# Variants of a nanobody against small ribosomal subunit protein uS9

The starting design was a 123-residue nanobody (VHH) modelled against small ribosomal subunit protein uS9. All structures and outcomes described here came from computation rather than measurement.

Target sequence: MDTINSIGRRKACTARVYFTKGNGKITVNGKEFKDYFPMVSIQGIILDPLKIAGAETTYDIKVTVSGGGFKGQSEAIRLAFARTLVKINEDNKKPLKEKKYLTRDSREVERKKFGKPKARKSFQFSKR

Starting design: QVQLVESGGGMVQPGGSLRLSCAASGFIVSFLNMHWVRRAPGKGPEWVSTILSIGDTTYYADSVKGRFTISRDNAKNTLYLQMNSLKPEDTALYYCAKPRFANPSSTDDIGYWGQGTQVTVSS

Residues are numbered sequentially along each chain, without an antibody numbering scheme. In the binder's CDR1, F31 lay among target D2, I4, T20, K21, Y59 and I88, while G26, F27, I28 and L32 ran along target residues 88 to 90. Binder I54 in CDR2 touched target G22. In CDR3, K98 formed a salt bridge with target D91, and binder residues 101 to 103 lay against target A53 and G54. Each variant was made from, and compared with, the best design so far, called the template.

(1) P104L was predicted to be better than the template, here the starting design. Neither proline nor leucine at this CDR3 position kept a steady contact with the target, although nearby binder R100 gained packing against target D91. Removing proline's backbone constraint may have let the loop settle differently, but the contacts offered no direct explanation. P104L was carried forward.

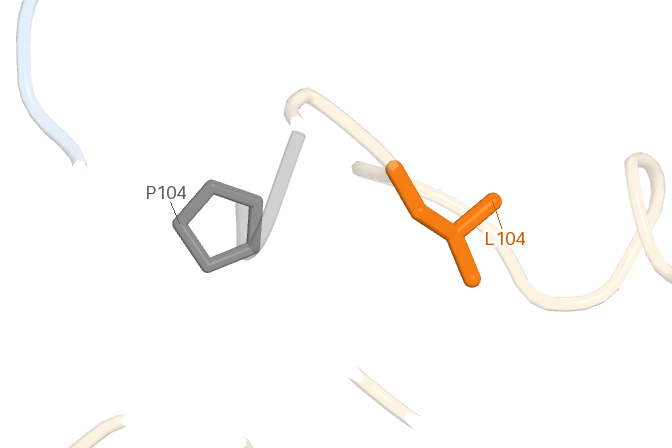
P104L is shown with no target residue near enough to draw, in the colours used for all close-ups: old side chain gray, new side chain orange and target residues blue. Only one of the repeated predictions is pictured each time, with dashes for its possible hydrogen bonds; the text counts only contacts that most of the models share.

(2) Applied to the template, Y112K was about neutral for predicted binding. The tyrosine, at the end of CDR3, had no lasting target contact, whereas the lysine packed against target D91 and formed a salt bridge with it. Binder F101 meanwhile lost contact with target N92. The new charge suited the acidic target residue but brought no net gain, perhaps because water competes for exposed charges. The template was unchanged.

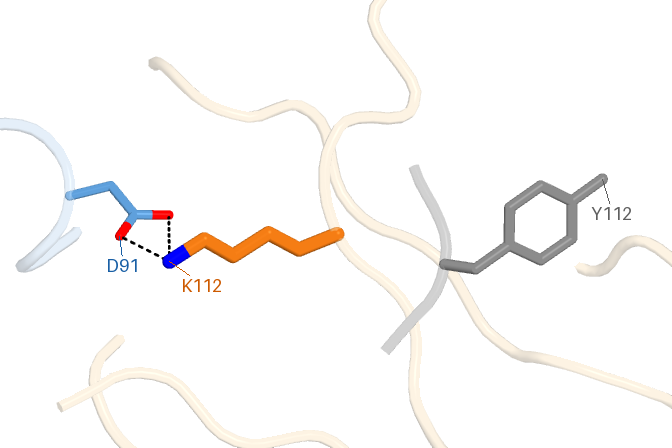
Binder mutation Y112K is shown with target D91.

(3) Relative to the template, F27S+I54L+A102Y made the nanobody a far poorer predicted binder. In the template, F27 of CDR1 rested on target N89 and I54 of CDR2 on target G22. A102 of CDR3 fitted against target A55 and Y59, with a backbone hydrogen bond to target A53. The variant could not be placed reliably on the target, so its contacts were unknown. Loss of the ring at position 27 and crowding at position 102 were both plausible causes, but neither was isolated. The mutations were dropped.

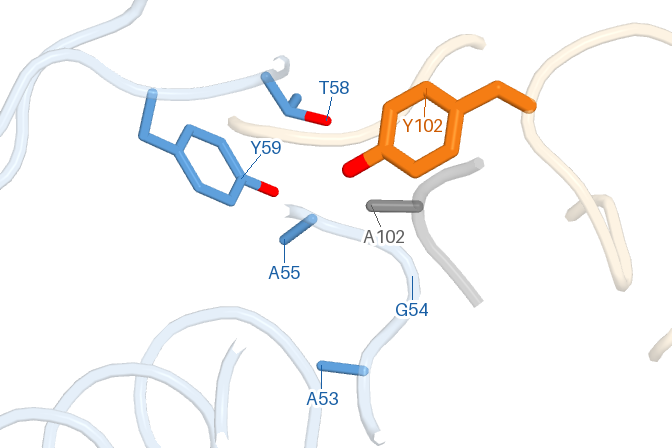
Binder mutation A102Y is shown with target A53, G54, A55, T58 and Y59.

(4) F31V was computed to be far worse than the template. This CDR1 phenylalanine had gathered target D2, I4, T20, K21, Y59 and I88 around it, spanning strands and a helix. With valine, no dependable binding arrangement emerged. Valine is also hydrophobic, so the result suggested that the site needed the reach and broad face of an aromatic ring. F31 was retained.

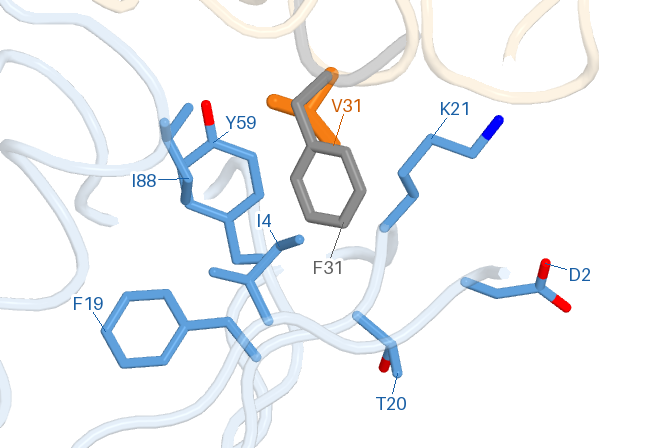
Binder mutation F31V is shown with target D2, I4, F19, T20, K21, Y59 and I88.

(5) Applied to the template, F101R+N103D+Y112K favored predicted binding. All three mutations lay in CDR3. Where F101 had touched target A53, N92 and P95, the arginine lay against target A53 and G54. D103 kept the asparagine's packing and backbone hydrogen bond with target G54, and K112 again paired with target D91. Elsewhere, binder V2 gained contact with target E90, and binder R100 lost its packing against target D91. Because Y112K alone had been neutral, the gain probably involved one or both of the other mutations, possibly in concert with it. This variant became the template.

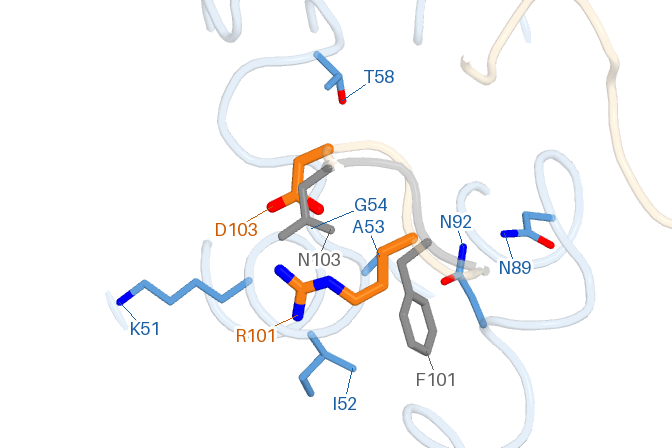
Binder mutations F101R+N103D are shown with target K51, I52, A53, G54, T58, N89 and N92.

(6) Relative to the template, R100T+R101F made the nanobody a better predicted binder. In CDR3, R100 had made a backbone hydrogen bond to target N89, whereas threonine only grazed target A53 and N89. The restored F101 lay against target A53 and G54, as the arginine had. Binder A102 gained backbone hydrogen bonds with target G54 and T58, and binder V2 reached target D91. Against this, binder D56 lost a salt bridge with target K21, and binder N74 and K98 lost hydrogen bonds to target D2 and N89, respectively. Removing adjacent long, positive side chains may have seated the loop better, although their separate effects were unresolved. Both mutations were carried forward.

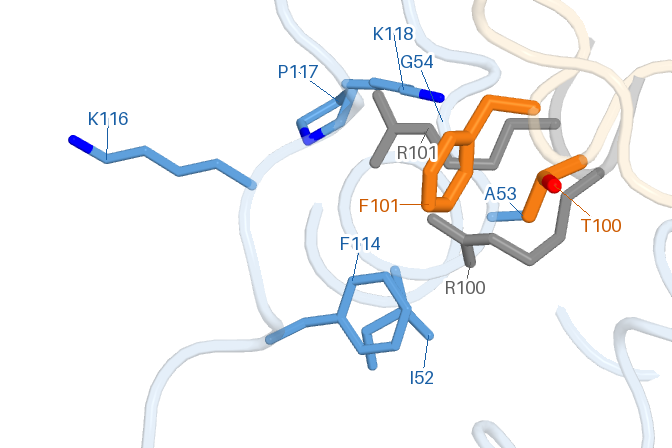
Binder mutations R100T+R101F are shown with target I52, A53, G54, F114, K116, P117 and K118.

(7) G26N+F31Y+S105I was predicted to be roughly equivalent to the template. In CDR1, N26 kept the glycine's backbone hydrogen bond with target E90 and added packing against it. Y31 preserved the phenylalanine's contacts and added hydrogen bonds to the backbone of target D2 and F19. Position 105 in CDR3 made no steady contact with either side chain. The site around binder position 31 therefore appeared to accept another aromatic ring, although the added bonds brought no net benefit in this combination. The template was kept.

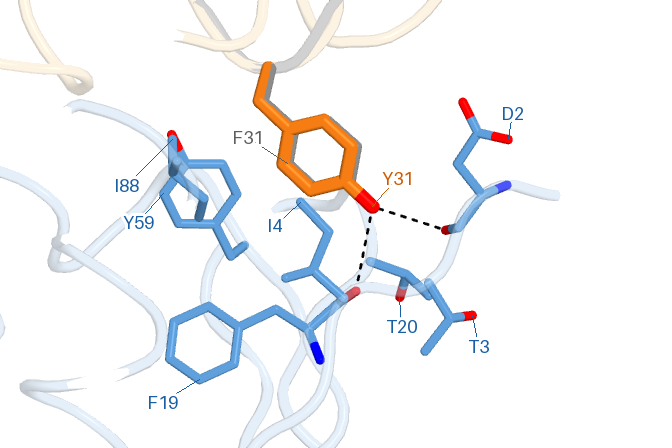
Binder mutation F31Y is shown with target D2, T3, I4, F19, T20, Y59 and I88.

(8) Applied to the template, F27L strongly disfavored predicted binding. The CDR1 phenylalanine had packed against target N89, whereas leucine only brushed target K87, I88 and N89. The binder shifted, bringing its F31, L32 and L104 against target F19, I88 and T58, respectively. However, binder V2 left target D91, and binder F101 and A102 lost their packing and hydrogen bonding with target G54. The ring at position 27 thus seemed to help position the whole binder, with effects reaching CDR3. F27 was retained.

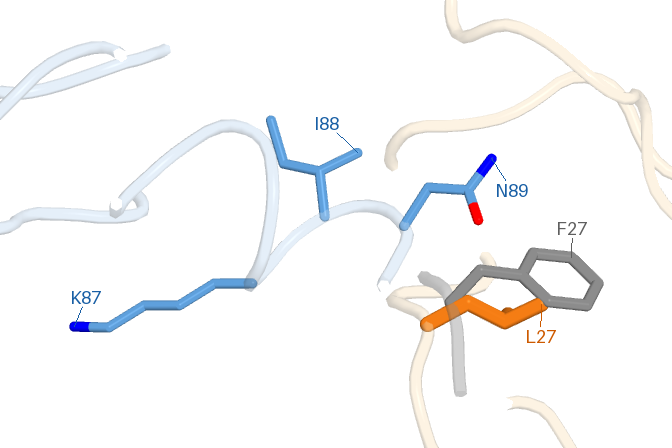
Binder mutation F27L is shown with target K87, I88 and N89.

(9) Relative to the template, T50L gave an about equivalent predicted binder. Neither threonine nor leucine at this CDR2 position engaged the target consistently, which probably explained why a larger, more hydrophobic side chain mattered little. The mutation was not carried forward.

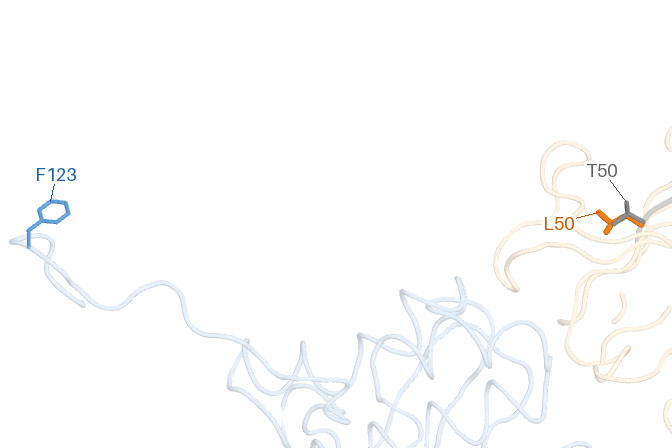
Binder mutation T50L is shown with target F123.

(10) A102N+D108E was computed to be far worse than the template. In CDR3, A102 had nestled against target A55, T58 and Y59. Asparagine kept the backbone hydrogen bond to target T58 but lost that packing and the bond to target G54. The binder moved, and its neighboring F101 and D103 also lost interactions with target G54 and A55. Position 108, also in CDR3, had no steady contact before or after. A larger, polar side chain in a space suited to alanine was the likelier cause, although it was not tested alone. Neither mutation was kept.

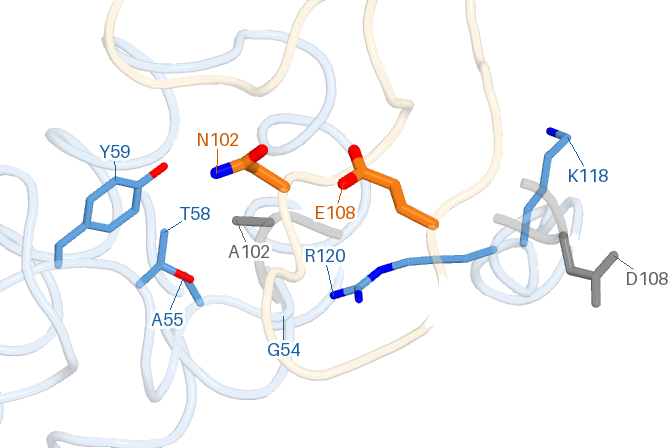
Binder mutations A102N+D108E are shown with target G54, A55, T58, Y59, K118 and R120.

(11) Applied to the template, S53Y disfavored predicted binding. The CDR2 serine had made a backbone hydrogen bond to target K21. Tyrosine instead leaned on target K21 and T58 and hydrogen-bonded to the backbone of target G22 and T58. The binder shifted, and its K98 and T100 gained hydrogen bonds to target N89, while its F101 and A102 lost their hold on target G54. The bulky ring apparently made its new contacts at the expense of CDR3 placement. The template was unchanged.

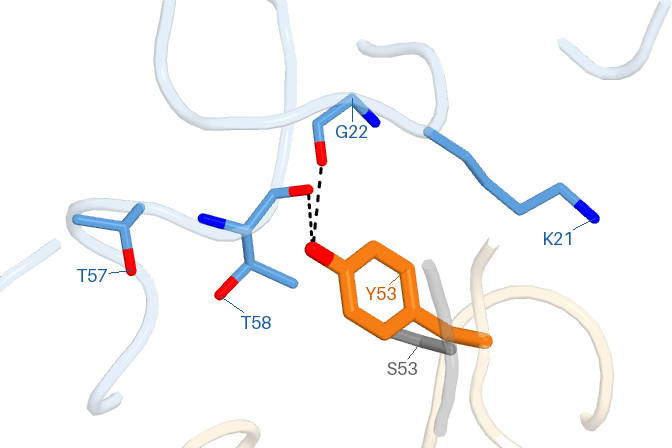
Binder mutation S53Y is shown with target K21, G22, T57 and T58.

(12) Relative to the template, S106Y+K112N made the nanobody a poorer predicted binder. Of these CDR3 positions, 106 had no persistent contact in either form, while 112 exchanged its packing and salt bridge with target D91 for a hydrogen bond. Binder K98 and T100 gained bonds to target N89, but binder F101 left target G54, and binder A102 lost its bonds to target G54 and T58. The lysine may have helped steady this template's loop. However, it had been neutral when introduced alone, and an effect of S106Y could not be excluded. Both mutations were dropped.

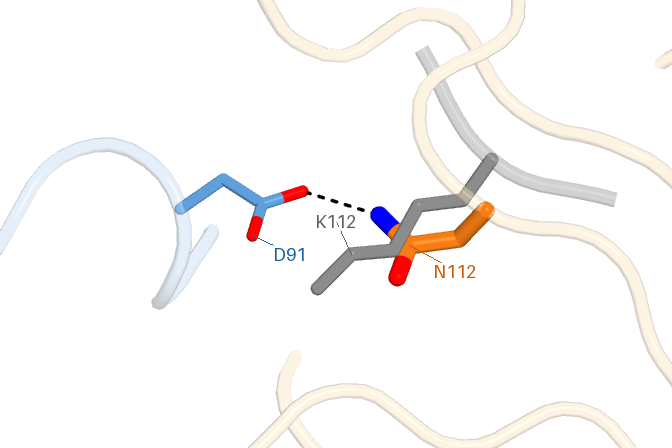
Binder mutation K112N is shown with target D91.

(13) D103E was predicted to be far worse than the template. In this template, D103 of CDR3 lay along target residues 54 to 57 and hydrogen-bonded to the backbone of target E56, T57 and T58, as well as to both threonine side chains. Glutamate kept the bonds with target G54, E56 and T57 but lost those with T58. Binder A102 also lost its bonds to target G54 and T58. Since the charge was unchanged, the extra methylene group probably prevented the carboxylate and the binder backbone from fitting this loop together. D103 was retained.

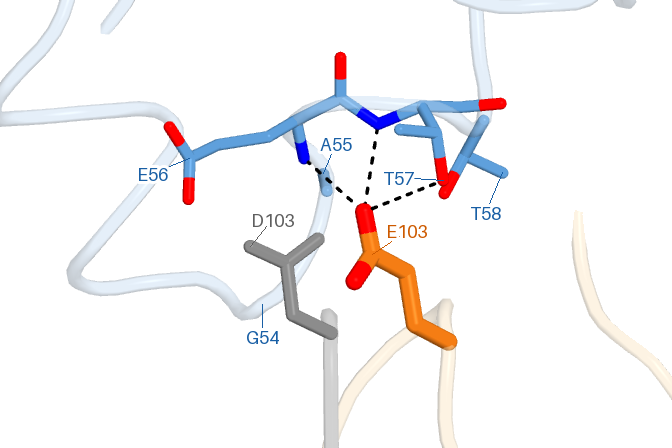
Binder mutation D103E is shown with target G54, A55, E56, T57 and T58.

(14) Applied to the template, F31V+L52Y+T100V strongly disfavored predicted binding. Beforehand, F31 of CDR1 had occupied its site around target I4, Y59 and I88, L52 of CDR2 had no steady contact, and T100 of CDR3 only skimmed target A53 and N89. The variant's placement was too uncertain to assign contacts. F31V alone had had the same effect on an earlier template and was probably sufficient here, so little could be inferred about the other two mutations. None was kept.

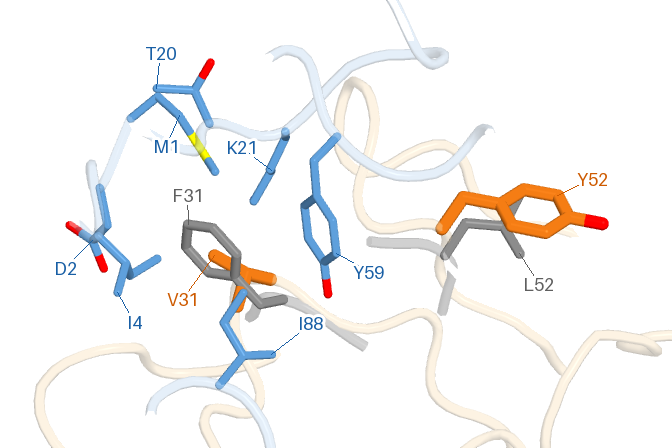
Binder mutations F31V+L52Y are shown with target M1, D2, I4, T20, K21, Y59 and I88.

(15) Relative to the template, F27I+L52F+S106W made the nanobody a far poorer predicted binder. In CDR1, isoleucine still lay against target N89, as phenylalanine had. Position 52 in CDR2 remained without steady contact, and position 106 in CDR3 gained only a glancing touch on target Q124. Binder I28 and L32 gained packing against target K87 and I88, respectively, while binder D103 lost its backbone hydrogen bond to target T58. These modest changes did not explain so large a decline. Loss of the ring at position 27 was consistent with the F27L result, but was not isolated here. The template was kept.

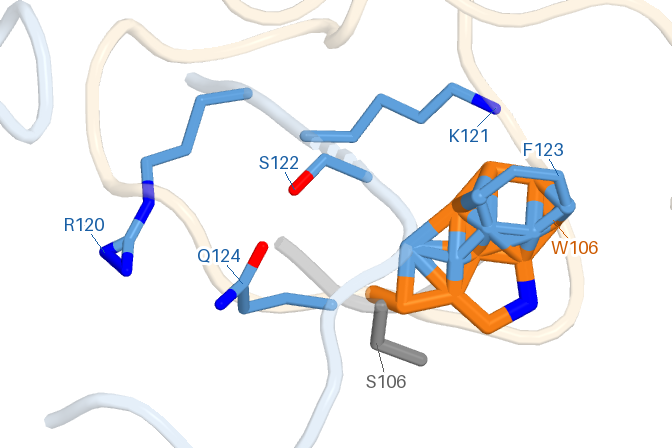
Binder mutation S106W is shown with target R120, K121, S122, F123 and Q124.

The best design overall was variant 6, which differed from the start by R100T+N103D+P104L+Y112K, all in CDR3. It was predicted to bind far better than the starting design, and its interface was modelled with confidence.

Final design: QVQLVESGGGMVQPGGSLRLSCAASGFIVSFLNMHWVRRAPGKGPEWVSTILSIGDTTYYADSVKGRFTISRDNAKNTLYLQMNSLKPEDTALYYCAKPTFADLSSTDDIGKWGQGTQVTVSS

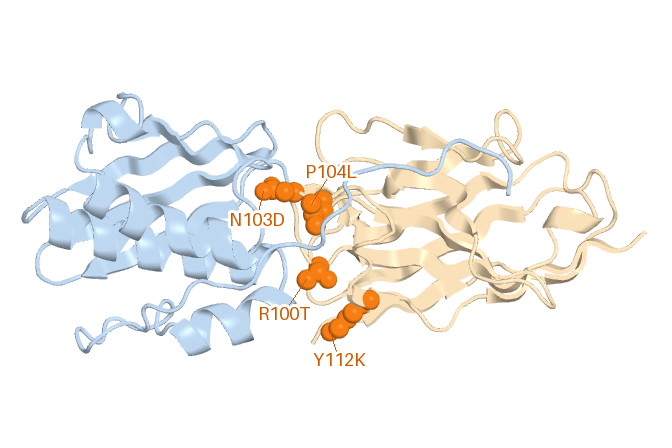
The final complex is shown with the target in pale blue, the binder in pale orange and the side chains that differ from the start as orange spheres.

The predictions favored a binder that held this target with aromatic residues in CDR1 and a closely fitted CDR3. Binder position 27 preferred phenylalanine against target N89. Position 31 needed a ring among target I4, T20, Y59 and I88, with tyrosine tolerated in the combination tried. Against the target loop from G54 to T58, the favored binder residues were a small alanine at 102 and aspartate at 103. Leucine was preferred to proline at 104, and threonine and phenylalanine at 100 and 101 to a pair of arginines. Binder K98 and K112 complemented target D91, although K112 gave no gain alone.

The predictions argued against aliphatic replacements at binder positions 27 and 31, the longer glutamate at 103, a bulky tyrosine at 53 and, less certainly, larger side chains at 102. New contacts elsewhere did not improve predicted binding when they came with a looser fit between CDR3 and the target loop around G54.